Sequence changes in a minibinder against a bifunctional periplasmic nucleotidase

The target is the bifunctional 2',3'-cyclic nucleotide 2'-phosphodiesterase/3'-nucleotidase periplasmic protein from Pseudomonadota.

Target sequence: MSNNVTKDNLTVNFSTDWFTHNIPSLSYIFEQFTPQRILEIGSFEGRSTHFFTEEMLKYHNEIEIHCIDSWEGGLEHQGKWDMSSVEQSFNENIQTLMIYAKRCRKSLNIIKHKGYSHTKMIELLAKGEAGKFDFIYIDGSHEAPDVLFDAILAHKLVKNNGIIAFDDYLWSPEENGKQNHYHLVKPAVDAYVNIYQQKLHVLQMLPVYQLYIQKLSD

Starting binder sequence: QRLSPRARRAFEEFKRRLAAESDSDEDVDDLFTNVFVYPDPEGRTTLAIFYKLGGLIHIDPVLVP

A model of the two together, with the target as the first chain:
């Protein structure tokens, strides 16, 4: 079953519908904080990229989205997905978004960073991008050490009062009491928010499948 | 109208277990900062319970039976 999204006679195709559950919370965030320059870790086919584009263009005529993905797949994707086809779908969906923005007479700048999240975020920091992102969406590896590394790097890249969103915070493939915490997002994010608790607020006004923090300071 | 009766029972049971397992003198009700209800990816109803204990922020999922 195709998850087609059509806007102004332009159709994008997504093979999954997991993102839909997060739309109310993310829409609230984008309405309240109106980010104009964002970083996305884990782009897959571009479902979240498409949503972010639509939301950001409600509030700005010029937007910028950095997309970081290796398109190699994580544990949850191995054996289920042809990652070359996923990357091709992302490229096609981005091209459709560029056409949509042009028809709306708005400026959309999508910068693709193919590689591991930690490598590309370190490169961004080396280029002086610390504190330059309004919103960062973390949807990469589900391995806890990678999630923690992503969190720490994102903390440096997001602006003061900017938002970091952690996808799959409550996701667990195993039953309670039987989880392999190494393969979960939550233990890493819990460590980050508690170690950094004087430098952030956890947003508690939103339903949680994702977790949202607001950065206070470096 | 924040929680259904089933969700409230699950939350109250969580509070009782936390109080029984804690060595703290704090009133258990004072630990909690928020509670949300959501359907998890398998369509079950889950609470996300926000509380502070021992200087740590906790966000614990609790399945509503």
């Amino acid at each position: 079953m195709s998850n087609n999204v059509t806007k102004d006679n332009l159709t994008v195709n997504f093979s999954t519908d997991w993102f839909t559950h997060n739309i109310p919370s993310l829409s609230y965030i984008f309405e309240q904080f109106t980010p104009q320059r964002i970083l996305e870790i884990g782009s897959f086919e571009g479902r979240s990229t498409h949503f972010f584009t639509e939301e950001m263009l409600k509030y700005h005529n010029e937007i910028e989205i950095h997309c970081i993905d290796s398109w190699e797949g994580g544990l949850e994707h191995q054996g289920k997905w042809d990652m070359s086809s996923v990357e091709q779908s992302f490229n096609e969906n981005i091209q459709t978004l560029m056409i949509y923005a042009k028809r709306c007479r708005k400026s959309l700048n999508i910068i693709k960073h193919k590689g591991y999240s930690h490598t590309k975020m370190i490169e961004l920091l080396a280029k002086g991008e610390a504190g330059k992102f309004d919103f960062i969406y973390i949807d990469g590896s589900h391995e806890a050490p990678d999630v923690l590394f992503d969190a720490i790097l994102a903390h440096k890249l997001v602006k003061n009062n900017g938002i970091i969103a952690f996808d799959d915070y409550l996701w667990s493939p195993e039953e309670n009491g039987k989880q392999n915490h190494y393969h979960l997002v939550k233990p890493a994010v819990d460590a980050y928010v508690n170690i950094y608790q004087q430098k952030l607020h956890v947003l508690q006004m939103l339903p949680v499948y994702q977790l949202y923090i607001q950065k206070l300071s470096d | 109208q924040r929680l259904s009766p089933r969700a409230r029972r699950a939350f109250e049971e969580f509070k009782r277990r936390l109080a029984a397992e804690s060595d703290s003198d704090e009133d258990v009700d004072d630990l909690f900062t928020n509670v949300f209800v959501y359907p998890d990816p398998e369509g079950r109803t889950t609470l996300a319970i926000f509380y502070k204990l021992g200087g740590l922020i906790h966000i614990d999922p609790v399945l509503v039976p």

All structures and all effects on binding described here come from computation, and none has been measured.

(1) Changing binder Tyr38 to Val, Pro41 to Asp and Phe50 to Ile leaves predicted binding about where it was. On the first strand, Val38 rests against target Leu170 and Tyr209 as the tyrosine does. On the second, Ile50 keeps target Gln204 but no longer reaches Val208. Loop position 41 has no lasting contact in either form. Smaller hydrophobic side chains seem tolerated at 38 and 50, but the starting design is retained.

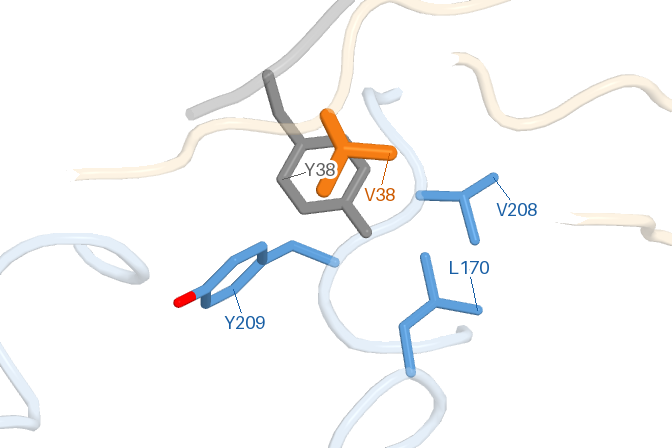
Binder Tyr38 to Val, with the old side chain in gray, the new one in orange, and target Leu170, Val208 and Tyr209 in blue. The close-ups each come from a single predicted structure, whose polar contacts are dashed; the discussion ignores those that don't recur across predictions.

(2) Grafting Phe50 to Met onto the starting design leaves its modelled grip essentially unchanged. The flexible methionine stays against target Gln204 and trades Val208 for Val202, while binder Thr33 loses its hydrogen bond to target Gln204. One nonpolar contact may compensate for the other. The change is not kept.

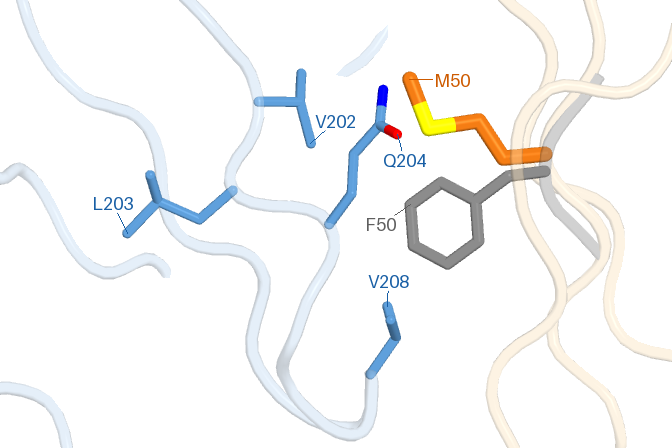
Binder Phe50 to Met, with target Val202, Leu203, Gln204 and Val208.

(3) Together, Pro41 to Ala, Thr46 to His and Leu56 to Lys are expected to improve binding. Ala41 gains a contact with target Trp18, whereas second-strand position 46 still has no stable partner. On the third strand, Lys56 only grazes target Asn194, against which leucine packs, and binder Ala48 loses its packing with target Val208. The new contact at position 41 could explain the gain, but no change is isolated. This mutant becomes the best design so far.

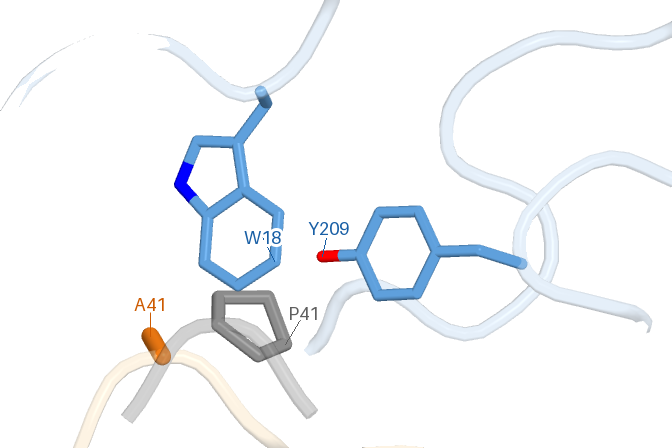
Binder Pro41 to Ala, with target Trp18 and Tyr209.

(4) Reverting Lys56 to Leu yields a binder predicted to hold the target about as firmly as the best design so far. Leucine restores the packing against target Asn194 without evident benefit, so the gain in mutant 3 probably comes from position 41, position 46 or both. Lys56 stays.

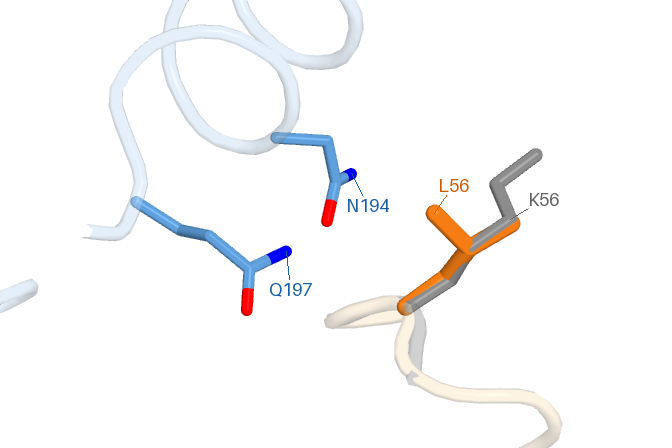
Binder Lys56 to Leu, with target Asn194 and Gln197.

(5) The computed interaction with the target is largely unaffected by Glu13 to Ala. This position lies in the binder's first helix, and neither side chain engages the target, which is consistent with the charge mattering little. Glu13 is retained.

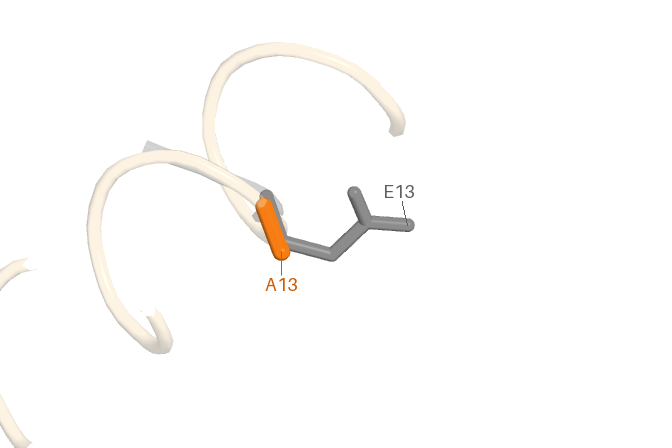
Binder Glu13 to Ala, with no target residue near enough to be drawn.

(6) With His46 to Trp and Pro61 to Ala, predicted binding drops sharply. Beforehand, His46 has no persistent contact and third-strand Pro61 only brushes target Lys186. The mutant cannot be placed reliably on the target, so contacts neither explain the loss nor identify the change responsible. Both changes are discarded.

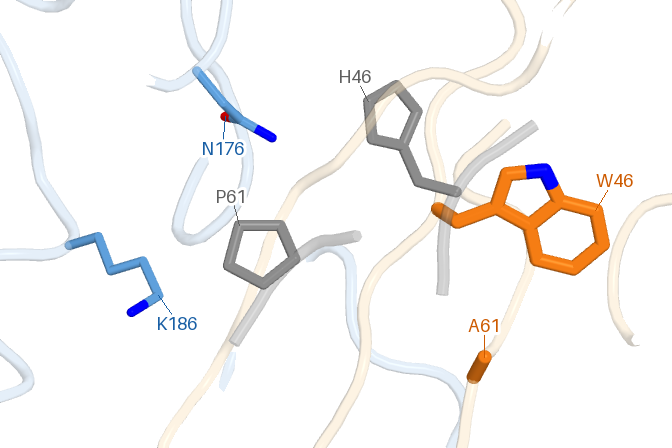
Binder Pro61 to Ala and His46 to Trp, overlaid on the earlier design's pose, with target Asn176 and Lys186.

(7) Introducing Asn34 to Asp and Asp40 to Glu into the best design so far loosens its modelled grip. Both lie on the first strand. Asn34 forms a hydrogen bond with the backbone of target Gln204, whereas Asp34 bonds to that of Met205. Glu40 gives up a marginal contact with target Trp18. Aspartate lacks the amide donor of asparagine, which may favor the switch of partner, although position 40 could also contribute to the loss. Neither change is kept.

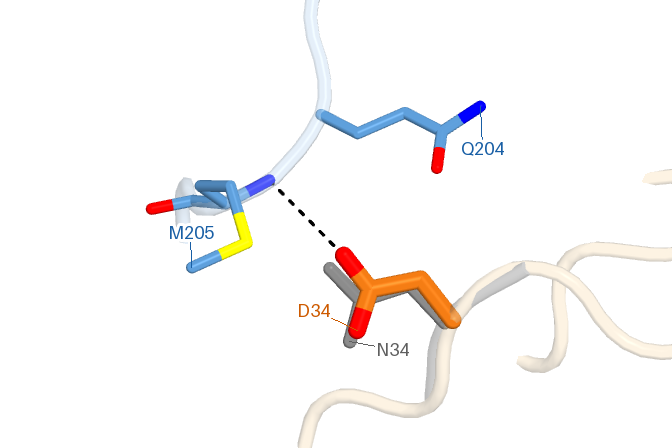
Binder Asn34 to Asp, with target Gln204 and Met205.

(8) Glu26 to Asp with Pro39 to Lys is expected to weaken binding greatly. Loop residue Glu26 has no regular contact, but first-strand Pro39 lies against target His21. Exchanging its rigid ring for a flexible, charged chain may disturb both that packing and the strand's shape. This remains an inference, since two residues change and the mutant has no dependable bound structure. The pair is dropped.

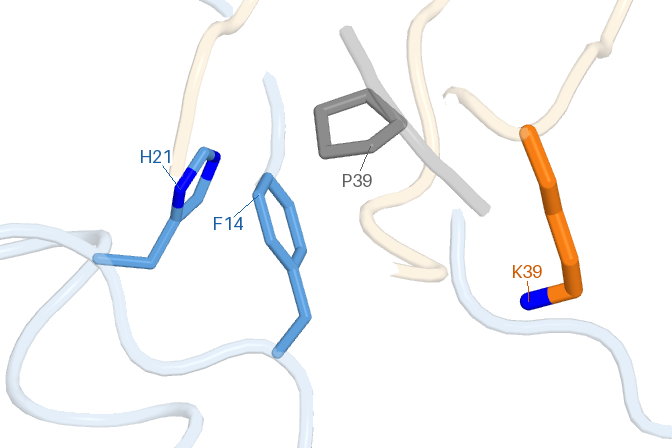
Binder Pro39 to Lys, overlaid on the earlier design's pose, with target Phe14 and His21.

(9) Asn34 to Asp with Lys52 to Leu yields a binder predicted to grip less firmly than the best design so far. Asp34 loses the hydrogen bond to the backbone of target Gln204, and second-strand Leu52 loses the lysine's faint contact with target Gln197. A new backbone hydrogen bond from binder Pro39 to target Tyr209 apparently does not compensate. Both mutants carrying Asp34 fare worse, suggesting a preference for asparagine, though neither tests it alone. The changes are set aside.

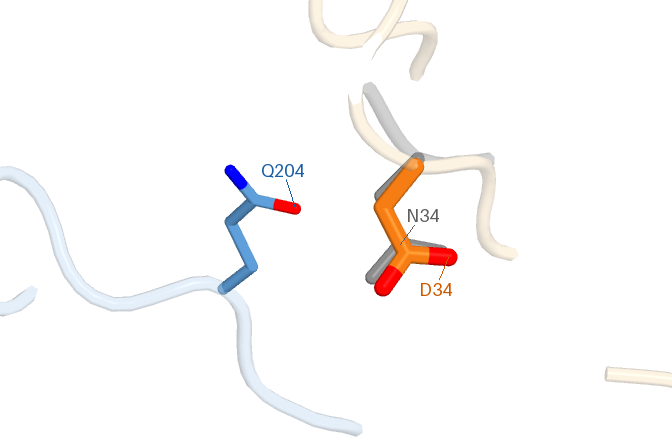
Binder Asn34 to Asp, with target Gln204.

(10) The modelled interaction between the target and the Ala41 to Lys mutant is about as strong as before. In place of alanine's contact with target Trp18, lysine forms a salt bridge with target Asp168 and lies along Trp171 and Tyr209. The cost of desolvating and ordering a long, charged side chain may offset these contacts. Ala41 stays.

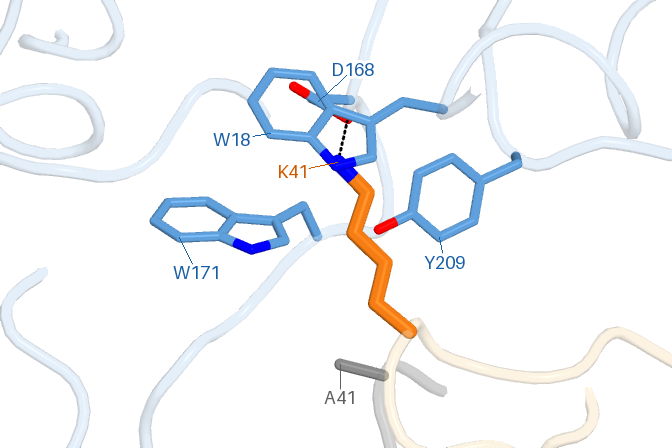
Binder Ala41 to Lys, with target Trp18, Asp168, Trp171 and Tyr209.

(11) With Ala48 to Pro, Lys52 to Met and Lys56 to Arg, predicted binding goes down. Position 48 trades a slight contact with target Leu170 for packing against Val208. Met52 skims target Gln197, and Arg56 skims Asn194 and Gln197, little more than the lysines do. The binder also shifts: its Tyr38 gains contacts with target Met205 and Pro207, but its Thr33 loses the hydrogen bond to target Gln204 and its Phe36 leaves target Gln204 and Leu206. Proline lacks a backbone NH and may distort the second strand, although its effect is not isolated. None of the changes is kept.

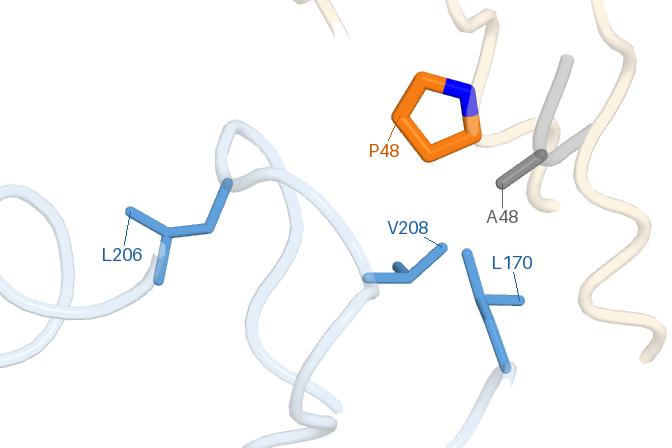
Binder Ala48 to Pro, with target Leu170, Leu206 and Val208.

(12) Grafting Asn34 to Leu, Phe36 to Trp and Ala48 to Val onto the best design so far greatly loosens its computed grip. Before the changes, Asn34 bonds to the backbone of target Gln204, Phe36 covers the target loop from Gln204 to Val208, and Ala48 just reaches target Leu170. Leucine cannot form a side-chain hydrogen bond, and tryptophan may be too bulky for this surface, but the mutant's placement is too uncertain to confirm either idea. It is discarded.

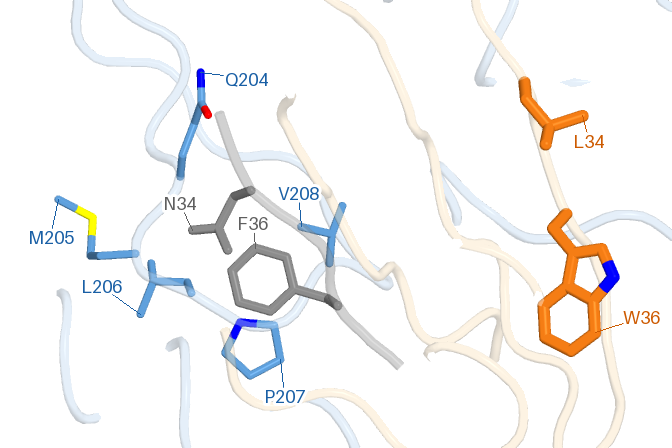
Binder Phe36 to Trp and Asn34 to Leu, overlaid on the earlier design's pose, with target Gln204 through Val208.

(13) Pro61 to Ala alone is expected to improve binding. Alanine makes only light contact with target Leu170 and Val208, replacing proline's light contact with Lys186. The clearer gains are elsewhere: binder Asp60 forms a salt bridge with target Lys186, binder Tyr38 meets target Pro207, and the backbone of binder Pro39 bonds to target Tyr209. Removing the proline may let the third strand settle more favorably. The loss in mutant 6 therefore points to Trp46, alone or in combination with Ala61. This mutant becomes the best design so far.

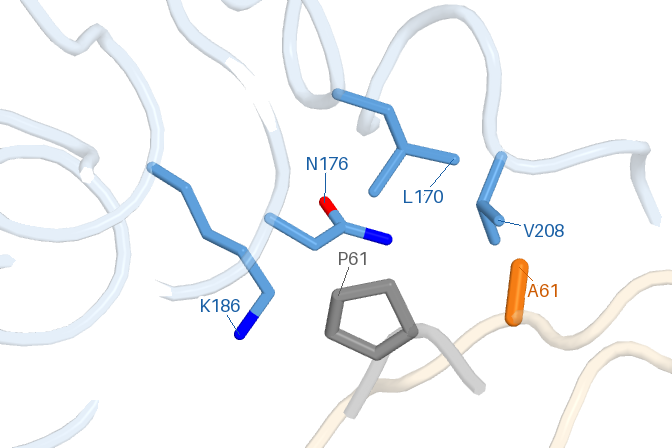
Binder Pro61 to Ala, with target Leu170, Asn176, Lys186 and Val208.

(14) Combining Asp40 to Glu, Phe50 to Leu and Ala61 to Leu yields a binder predicted to hold far less firmly. Glu40 loses a weak contact with target Tyr209, Leu50 keeps target Gln204 but loses Val208, and Leu61 presses against target Leu170. Binder Phe36 and Tyr38 gain contacts, yet the salt bridge from binder Asp60 and the hydrogen bond from binder Pro39 both disappear. Those polar links may matter more than the added packing, though no single change can be blamed. The mutant is dropped.

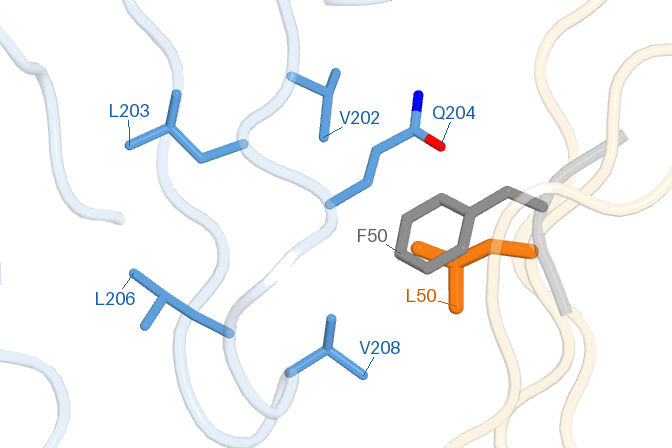
Binder Phe50 to Leu, with target Val202, Leu203, Gln204, Leu206 and Val208.

(15) The predicted interaction with the target benefits from Arg8 to Gln with Lys56 to Leu. Leucine again packs against target Asn194, which lysine scarcely reaches, while position 8 in the first helix has no consistent contact in either form. Because Lys56 to Leu is neutral in mutant 4, the gain may reflect an indirect effect of Gln8 or the presence of Ala61, and the contacts do not distinguish these. Both changes are carried forward.

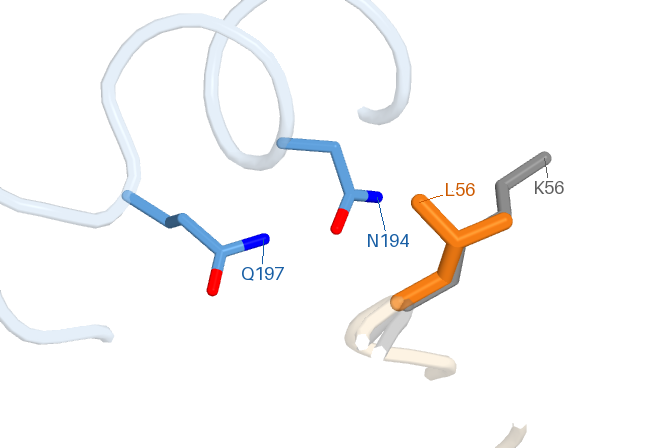
Binder Lys56 to Leu, beside target Asn194 and Gln197.

(16) With Val28 to Asp, Thr33 to Met and Lys52 to Arg, computed binding falls. Loop position 28 remains without a steady contact. Arg52 adds a hydrogen bond to target Gln197, but Met33 forfeits threonine's bond to target Gln204. Binder Asn34 now bonds to that glutamine without engaging its backbone, binder Phe36 trades it for target Pro207, and binder Asp60 loses its salt bridge. Disruption at these sites plausibly outweighs the additions, including packing of binder Phe50 against target Val202. The changes are not kept.

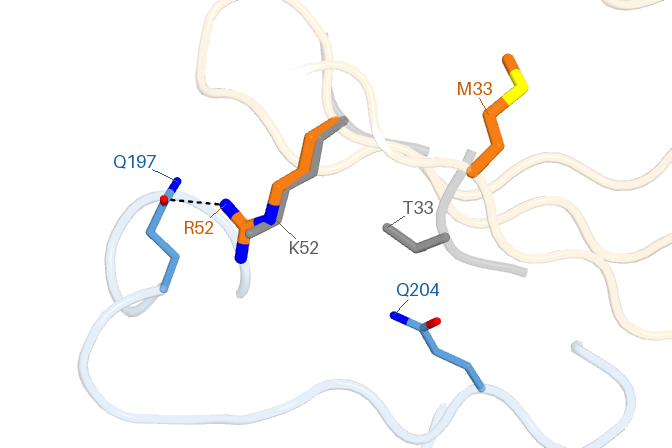
Binder Lys52 to Arg and Thr33 to Met, with target Gln197 and Gln204.

The best design overall is mutant 15, which is predicted to bind far better than the starting design. It carries Arg8 to Gln, Pro41 to Ala, Thr46 to His and Pro61 to Ala, with the original Leu56 restored.

Final binder sequence: QRLSPRAQRAFEEFKRRLAAESDSDEDVDDLFTNVFVYPDAEGRTHLAIFYKLGGLIHIDAVLVP

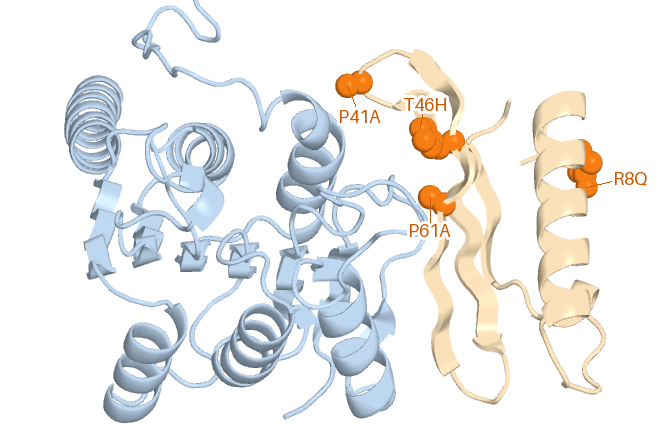
The final complex, with the target in pale blue, the binder in pale orange and side chains that differ from the start as orange spheres.

The predictions favor a binder that meets the target loop from Gln204 to Tyr209 with small, neutral hydrogen-bonding residues (Thr33 and Asn34) and hydrophobic packing (Phe36, Tyr38 and Phe50), with some latitude at 38 and 50. Binder Pro39 and Asp40 complete this patch at target Tyr209. In a second patch, the backbones of binder Gly55, Ile57 and Ile59 bond to target Gln197, Asn194 and Lys186, respectively. Here the favored binder side chains are Leu56 against target Asn194, nonpolar Ile59 against target Tyr169, Val208 and Leu211, acidic Asp60 opposite target Lys186, and a small residue at 61.

The predictions disfavor mutants containing Met33, Asp34 or Leu34, Trp36, Lys39, Glu40, Trp46, Pro48 or Leu61, although each is tested only alongside other changes. Overall, they favor preserving the hydrogen bonds and the Asp60 salt bridge over simply adding side-chain contacts.